# Minibinder design against a putative cAMP-dependent kinase protein from Stappiaceae

Target sequence: MSLAQDIAILKQIPTLSDFQDDQLRLLAFSAESMDYNRGQRLFDQGDRADGGLVITSGTVSLQTRTKDGFEEIERVGQGTLLGETALLAENKRPCRAEAVDGVRIIRIRRALFKRMIQEFPELAQRLLDQRAQQFRETVSALKPIGEKMAELEQINAERRVRDDEKQS

Starting binder: QEEEAEAIRRLRRLLFQRIALYMAKIGSKLLTTPEKIELYVELGIFFSWFEEVLEAFFESFSEDDYEDKVEAIARALEEAAQ

Predicted starting complex, target first:
């Protein structure tokens, strides 16, 4: 797979969509390209995550542990970023990732991504703005439900006080 | 039943406290680059925590209740979005 194809795939990823072409080229050039055969494990559930994986070719099965063993949750393909949070913070893989066919990925280590942010501080602001907007939208969607629940709780509390007064 | 209602009220209170905290941090005007990265990560952890809490909350109900409650929430959100 060529560097140009890798850059085109990186542009599709929402986390990276505000990166400029030069920034994406630097990221693609500096990241690690890795290949997997069918049945090989990209990572296991609970593994320490040192960054994100971008699928550039093939299909990956995401699986979680159940009482009956590992069960497939989802299949993902080209243009998927696995481990977005791991780009900036140490965490653990929430699932197992296994190659369904011939898979190629770009591994973006946390150290590399942090150097990109240090070199281009406006990226930190864009990342924060995107997630802050998502947070505000989530809060706005939940606010009417929370207000309704609070009203019902007050009505129930008033009913309990009335019932107690009648018994006393 | 009554213990579940108390747990729900406690969860809602904790959720609103966290929302208020992050709204205040998002509104701060003089964040350094490291502070912006930290807040970005904290918001991601909040969403992961929120999803886990919602899943655990819905698992505490019978499976018959789960789909009805999800549909009711979705319908209420659609009506509020008008």
């Amino acid at each position: 797979m060529s560097l140009a194809q890798d850059i085109a795939i990186l542009k599709q990823i929402p986390t990276l969509s505000d990166f400029q072409d030069d920034q994406l080229r630097l990221l693609a050039f500096s990241a690690e390209s890795m290949d997997y055969n069918r049945g090989q494990r990209l990572f296991d559930q609970g593994d320490r995550a040192d960054g994100g994986l971008v699928i550039t070719s093939g299909t990956v099965s995401l699986q979680t542990r159940t009482k009956d063993g590992f069960e497939e949750i989802e299949r993902v393909g080209q243009g998927t970023l696995l481990g977005e949070t791991a780009l900036l913070a140490e965490n653990k893989r929430p699932c197992r990732a296994e190659a369904v066919d011939g898979v190629r990925i770009i591994r973006i280590r946390r150290a590399l991504f942090k150097r990109m942010i240090q070199e281009f501080p406006e990226l930190a602001q864009r990342l924060l703005d995107q997630r802050a907007q998502q947070f505000r939208e989530t809060v706005s969607a939940l606010k009417p439900i929370g207000e309704k629940m609070a009203e019902l709780e007050q009505i129930n509390a008033e009913r309990r006080v009335r019932d107690d007064e009648k018994q006393s | 039943q009554e213990e579940e209602a108390e747990a729900i009220r406690r969860l809602r209170r904790l959720l609103f406290q966290r929302i208020a905290l992050y709204m205040a941090k998002i509104g701060s005007k003089l964040l350094t680059t490291p502070e912006k990265i930290e807040l970005y990560v904290e918001l991601g952890i909040f969403f992961s925590w929120f999803e886990e809490v919602l899943e655990a909350f819905f698992e505490s109900f019978s499976e018959d209740d789960y789909e009805d409650k999800v549909e009711a929430i979705a319908r209420a959100l659609e009506e509020a979005a008008q």

Every structure and outcome here came from computational prediction, and binding itself was never measured.

## 1. Ile26→Val + Leu31→Phe + Leu43→Phe

This mutant ranked worse than the starting binder and could not be placed reliably on the target. In the original, the binder's Ile26 (helix 1) and Leu43 (helix 2) both lay against target Phe135, while loop residue Leu31 grazed target Leu128. Changing side-chain sizes around Phe135 may have spoiled the fit, but no single swap could be blamed.

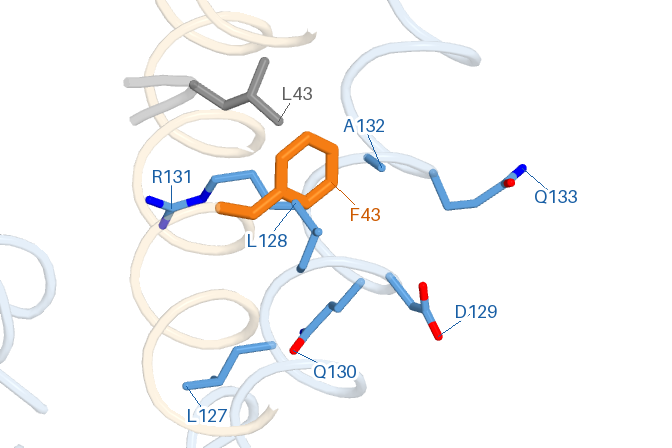
Leu43→Phe overlaid on the earlier pose near target Leu128, Arg131 and Ala132, with the old side chain gray, the new one orange and target residues blue. Here and below, any dashes link polar atoms that lie close in one sampled model; the discussion ignores those that don't recur across predictions.

## 2. Phe50→Leu

The modelled interface improved greatly, and this mutant became the working design. Leucine kept the helix 2 contact that phenylalanine had made with target Leu142, and the binder's Lys69, on helix 3, reached target Leu152. A smaller, flexible hydrophobic side chain probably let the helices settle together more comfortably.

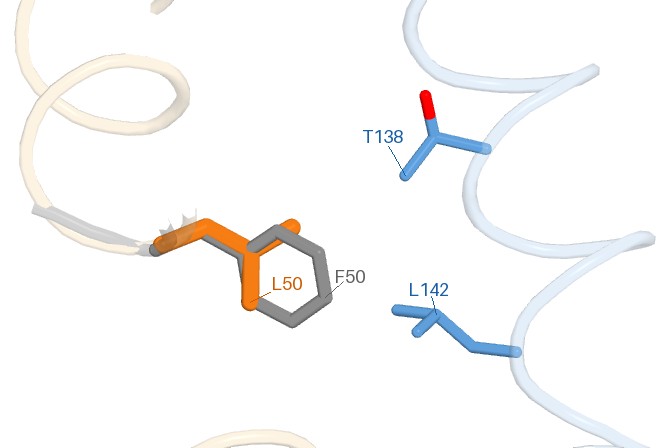
Phe50→Leu beside target Thr138 and Leu142, with the old binder overlaid on the new pose.

## 3. Lys36→Arg + Phe46→Tyr + Phe47→Ser

These helix 2 swaps scored below the working design. Arg36 reproduced lysine's contacts, including the hydrogen bond to target Gln125, and Tyr46 stayed on target Phe135. Ser47, however, only brushed Phe135, where phenylalanine had covered target Gln134, Phe135 and Thr138. That lost coverage was a plausible cause, although the swaps were not separated and the binder also shifted.

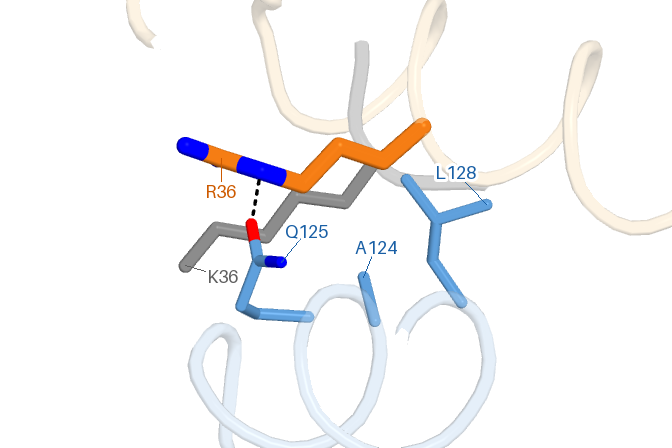
Lys36→Arg with target Ala124, Gln125 and Leu128.

## 4. Lys36→Ile

On its own, this swap ranked worse than the working design. Isoleucine still rested on target Ala124, Gln125 and Leu128, but had no amine to hydrogen-bond with Gln125. The binder moved, and its Lys69 left target Leu152. Either the missing bond or the movement could have contributed.

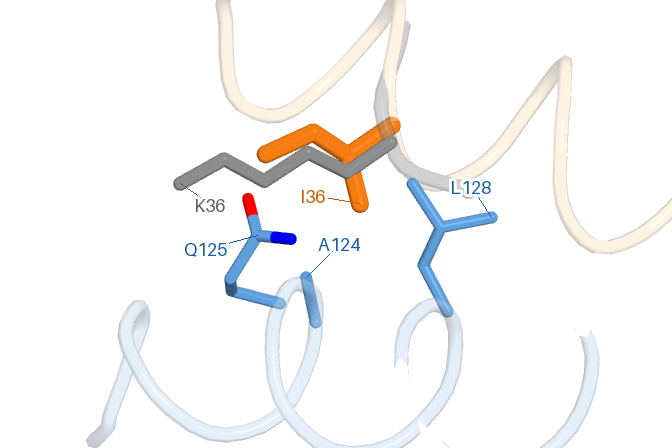
Lys36→Ile next to target Ala124, Gln125 and Leu128.

## 5. Tyr40→Trp

The modelled interface deteriorated sharply, leaving no dependable binding pose. The binder's Tyr40, on helix 2, had sat among target Leu88, Leu127 and Arg131, with hydrogen bonds to Glu84 and Arg131. Tryptophan is larger and lacks the hydroxyl, and it apparently could not be accommodated with the rest of the binder unchanged.

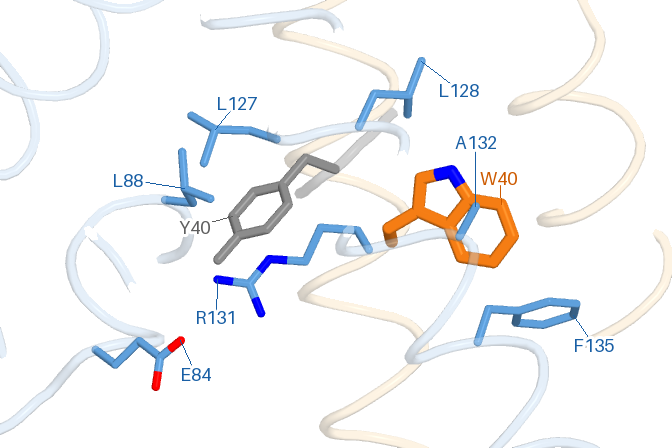
Tyr40→Trp among target Glu84, Leu88, Leu127 and Arg131.

## 6. Ile37→Gln + Gly44→Tyr + Lys69→Ile

This mutant scored far below the working design, and its placement was uncertain. On helix 2, Ile37 had met the hydrophobic target residues Leu88, Ile117 and Ala124, and Gly44 had lightly touched target Arg131. Lys69 had lain against target Leu152. A polar amide on a greasy patch, or a ring where there had been no side chain, could each have been disruptive.

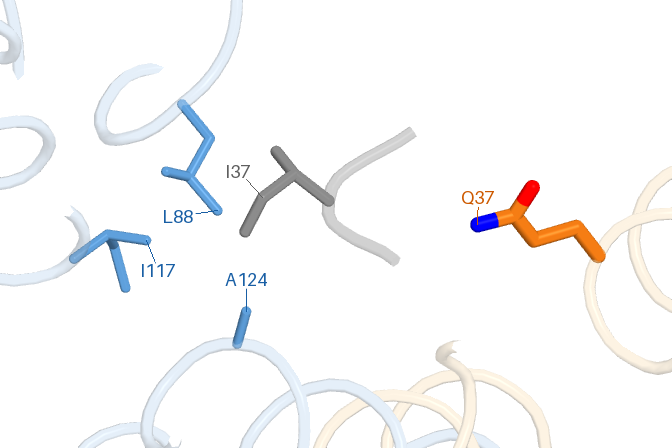
Ile37→Gln overlaid on the earlier pose, with target Leu88, Ile117 and Ala124.

## 7. Glu6→Arg

The mutant ranked level with the working design and was not kept. Neither side chain at this helix 1 position engaged the target consistently, which likely explained why reversing the charge mattered so little. The binder's Lys69 lost contact with target Leu152 at no evident cost.

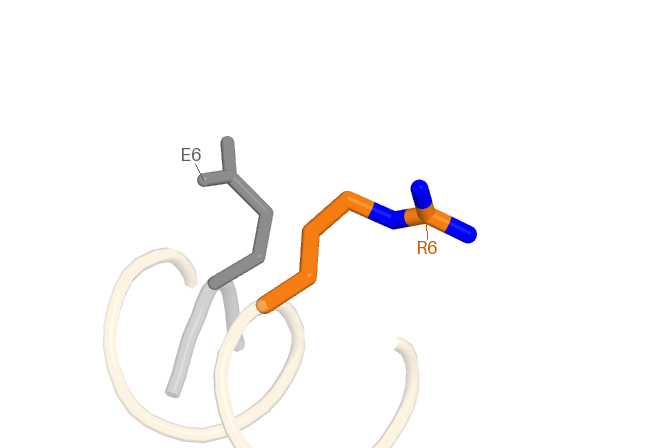
Glu6→Arg, with no target residue near enough to draw.

## 8. Ile19→Ala

This swap ranked far worse than the working design. Ile19, on helix 1, had packed against target Phe135 and Val139, whereas alanine's methyl group scarcely reached them. The swap probably left a hydrophobic gap, and new contacts nearer the binder's N-terminus, including a salt bridge from Glu4 to target Arg159, did not compensate.

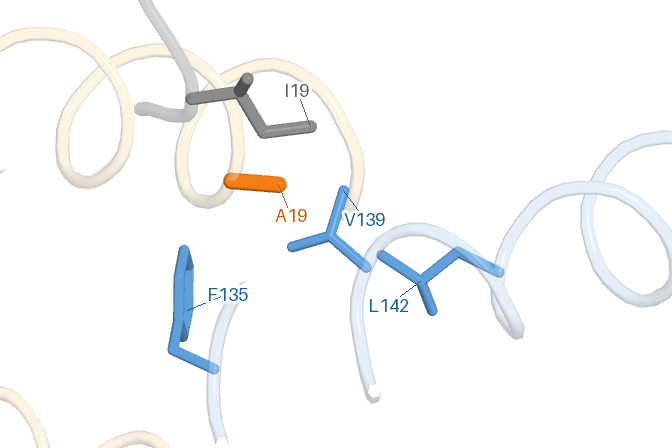
Ile19→Ala facing target Phe135, Val139 and Leu142.

## 9. Leu31→Met + Lys36→Ile + Tyr40→Trp

Together these swaps scored above the working design and were carried forward. The binder's Trp40 now nestled among target Glu84, Thr85, Leu88, Leu127 and Arg131. It gave up tyrosine's hydrogen bond to Glu84, kept the backbone bond with Arg131 and gained one to the backbone of Leu127. Ile36 lay on target Ala124, Gln125 and Leu128, and Met31, like leucine before it, only skimmed Leu128.

Ile36 and Trp40 had each been unfavorable alone, so their effects depended on context. They sit one helical turn apart and may have accommodated each other, but a role for Met31 could not be excluded.

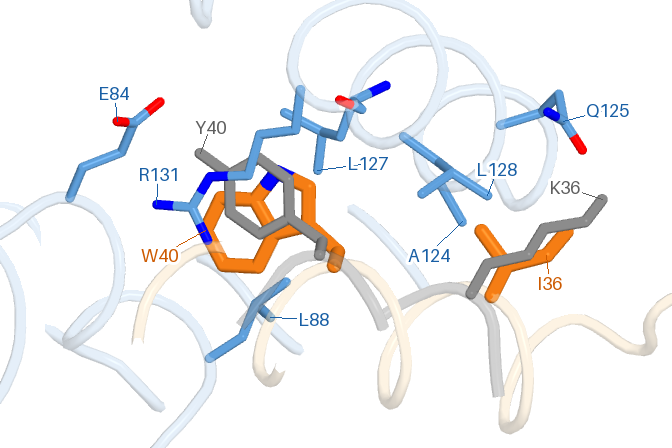
Tyr40→Trp + Lys36→Ile with target Glu84, Leu88, Gln125, Leu127 and Leu128.

## 10. Phe16→Met + Val41→Leu + Glu51→Lys

The modelled interface improved, making this the working design. On helix 2, Leu41 contacted target Ala89, where valine had touched both Leu88 and Ala89. Binder positions 16 and 51 made no lasting contact before or after. Helix 1 gained packing, with Glu2 on target Arg160, Arg9 on Glu153 and Leu15 on Leu142, while Trp40 lost its bond to the Leu127 backbone. The benefit may have been indirect and could not be assigned to one swap.

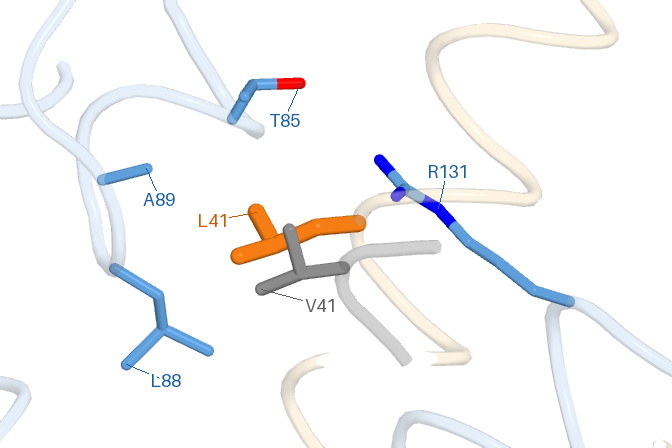
Val41→Leu near target Thr85, Leu88, Ala89 and Arg131.

## 11. Met23→Leu + Phe58→Lys + Glu71→Lys

This combination ranked worse than the working design. Leu23, on helix 1, preserved methionine's contact with target Phe135, and position 71, on helix 3, stayed clear of the target. Lys58 abandoned the helix 2 contact that phenylalanine had made with target Ile145, and the binder's Glu2 and Arg9 lost packing. Putting a charge opposite isoleucine seemed the likeliest cause, though it was not tested alone.

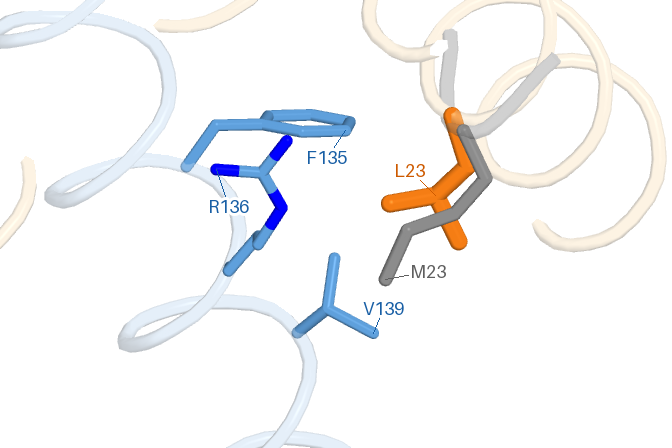
Met23→Leu beside target Phe135, Arg136 and Val139.

## 12. Phe47→Arg

The mutant scored well below the working design. Arginine formed a hydrogen bond with target Gln134 but lost the ring's packing against Gln134 and Phe135. Nonpolar coverage evidently counted for more here than a polar link, and the positive charge of nearby target Arg131 may have added to the penalty.

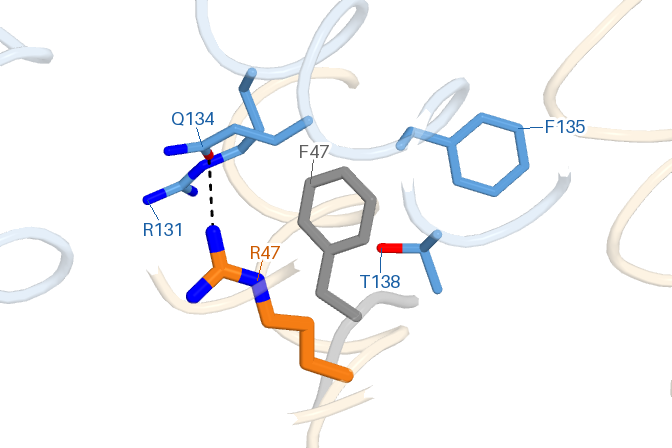
Phe47→Arg with target Arg131, Gln134, Phe135 and Thr138.

## 13. Met23→Leu + Phe47→Thr + Leu50→Tyr

With these swaps the modelled interface deteriorated severely. The binder shifted, and none of the new side chains held a contact, whereas their predecessors had covered target Gln134, Phe135 and Leu142. The result fitted the earlier preferences for phenylalanine at binder position 47 and for leucine over a ring at 50, without isolating either.

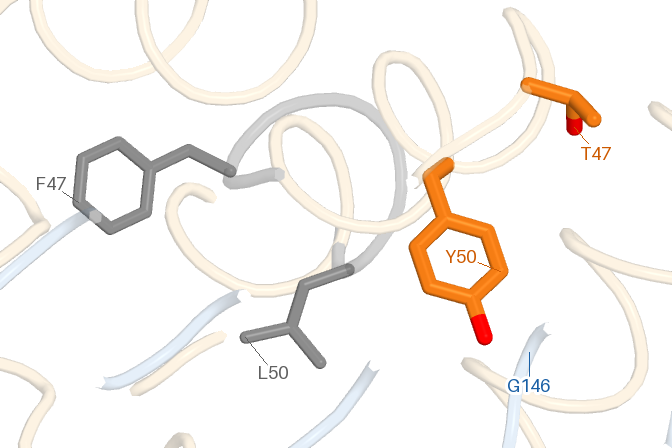
Phe47→Thr + Leu50→Tyr near target Gly146, with the old binder overlaid on the new pose.

## 14. Phe46→Leu

This mutant ranked much worse than the working design. Leucine still touched target Phe135, but farther along helix 2, Leu50, Phe57 and Phe61 lost their contacts with target Leu142, Met149 and Leu152, respectively. The ring at binder position 46 may therefore have helped seat the whole helix.

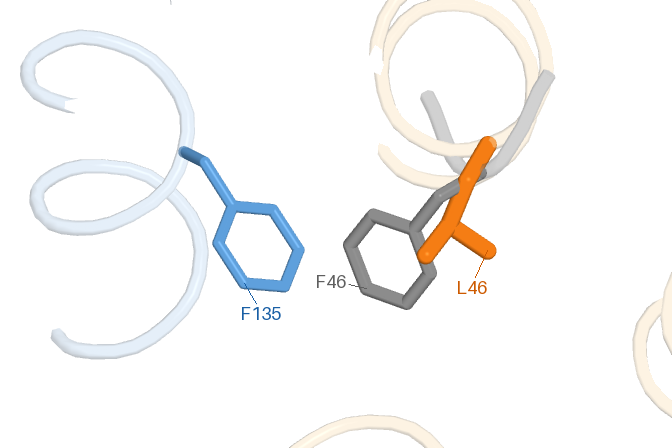
Phe46→Leu against target Phe135.

## 15. Glu4→Asp + Leu41→Gln + Phe46→Tyr

The mutant fell far below the working design in score. The shorter Asp4, on helix 1, lost glutamate's hydrogen bond to target Asn156. Polar Gln41 made only glancing contact around target Ala89, and Tyr46 left target Phe135. Tyrosine had kept that contact in mutant 3, so its hydroxyl alone was not a sufficient explanation, and several losses may have added up.

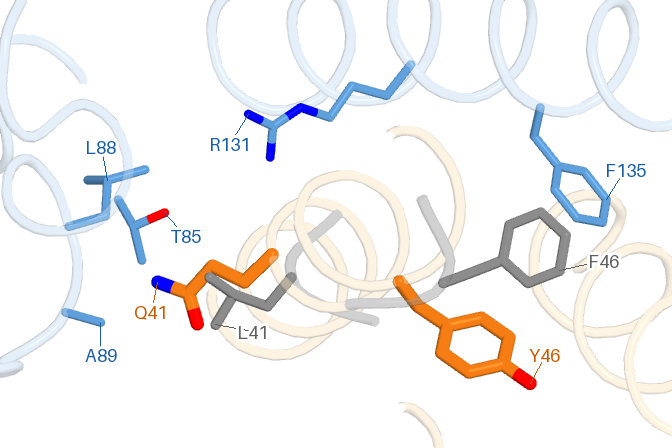
Leu41→Gln + Phe46→Tyr with target Leu88, Ala89, Arg131 and Phe135.

## 16. Thr33→Trp + Leu54→Val + Phe57→Tyr

These helix 2 swaps ranked worse than the working design. Trp33 packed against target Ile117, Gln118 and Pro121, in a region threonine had only grazed. However, Val54 lost leucine's contact with target Ile145, and Tyr57 lost phenylalanine's with Met149 and Leu152. Those hydrophobic losses may have outweighed any gain from tryptophan.

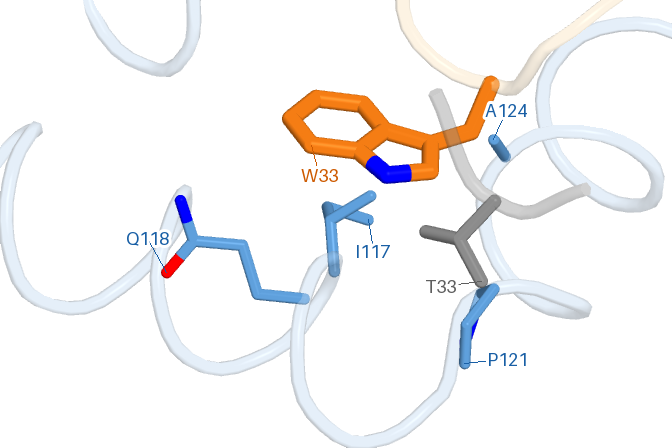
Thr33→Trp by target Ile117, Gln118, Pro121 and Ala124.

## 17. Leu11→Met + Arg12→Glu + Leu15→Phe

The modelled interface deteriorated greatly. Leu11 and Arg12 had flanked target Met149, Arg12 had formed a salt bridge with target Glu153, and Leu15 had met target Leu142. The binder moved, and none of these helix 1 contacts survived. Repulsion between Glu12 and Glu153 was a reasonable suspect, as was the added bulk of Phe15.

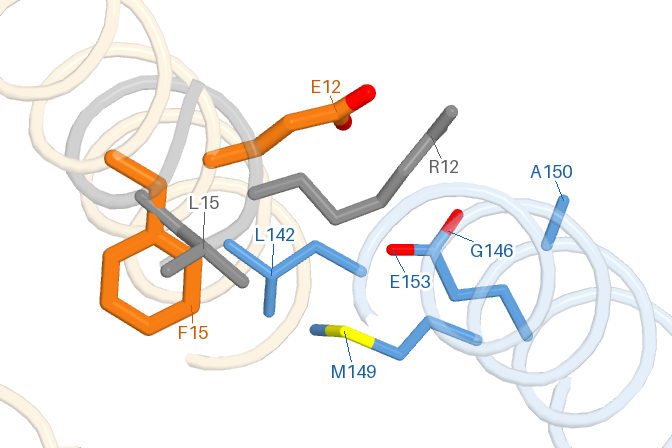
Arg12→Glu + Leu15→Phe with target Leu142, Met149 and Glu153.

## 18. Thr33→Glu

This swap scored below the working design. Glutamate lay against target Ile117, which threonine had only brushed, and the binder's Glu63 gained a salt bridge with target Lys148. The added contacts did not explain the decline, though a carboxylate beside a hydrophobic side chain may have been costly.

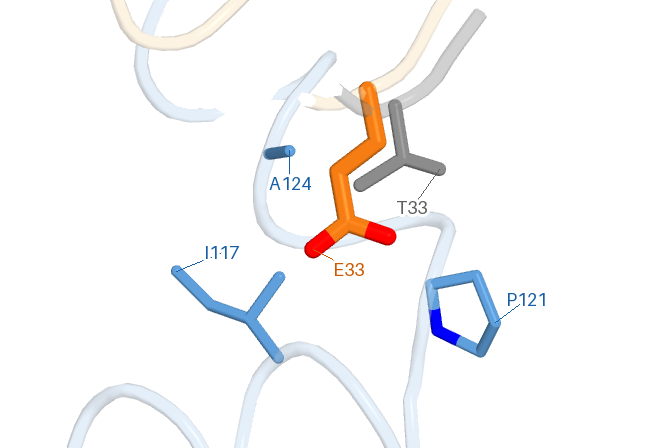
Thr33→Glu near target Ile117, Pro121 and Ala124.

## The best design and what the target favored

Mutant 10 was the best overall, ranking far better than the starting binder with a confidently predicted interface. It carried Phe16→Met + Leu31→Met + Lys36→Ile + Tyr40→Trp + Val41→Leu + Phe50→Leu + Glu51→Lys.

Final binder: QEEEAEAIRRLRRLLMQRIALYMAKIGSKLMTTPEIIELWLELGIFFSWLKEVLEAFFESFSEDDYEDKVEAIARALEEAAQ

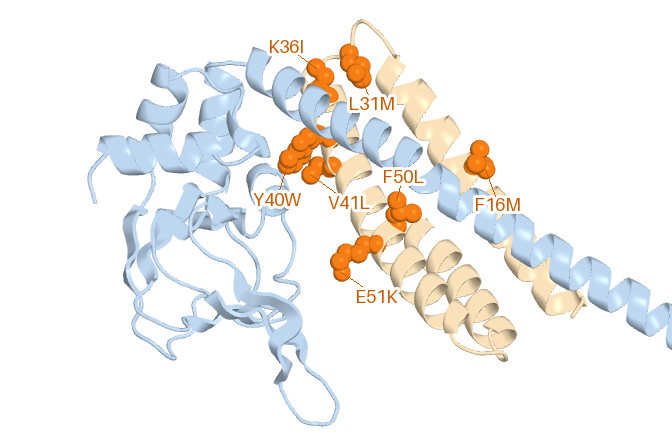
The whole final complex, with the target pale blue, the binder pale orange and side chains that differ from the start as orange spheres.

The predictions favored a long hydrophobic face built from binder helices 1 and 2. Target Phe135 was central, surrounded by the binder's Tyr22, Met23, Ile26, Leu43, Phe46 and Phe47. Single swaps supported phenylalanine at 46 and 47, a sizeable hydrophobic residue at 19 against target Val139, and leucine rather than phenylalanine at 50 against target Leu142.

At one end, the target site formed by Leu88, Leu127 and Arg131 favored an aromatic residue at binder position 40, with tryptophan preferred only in the company of Met31 and Ile36. At the other, combined swaps suggested keeping the binder's Leu54, Phe57 and Phe58 against target Ile145, Met149 and Leu152. They also supported retaining the polar links from the binder's Arg12 to target Glu153 and from Glu4 to target Asn156.

The predictions disfavored shrinking the side chains around Phe135, placing charged or polar groups on the hydrophobic face, and accepting an extra hydrogen bond or salt bridge at the expense of nonpolar packing.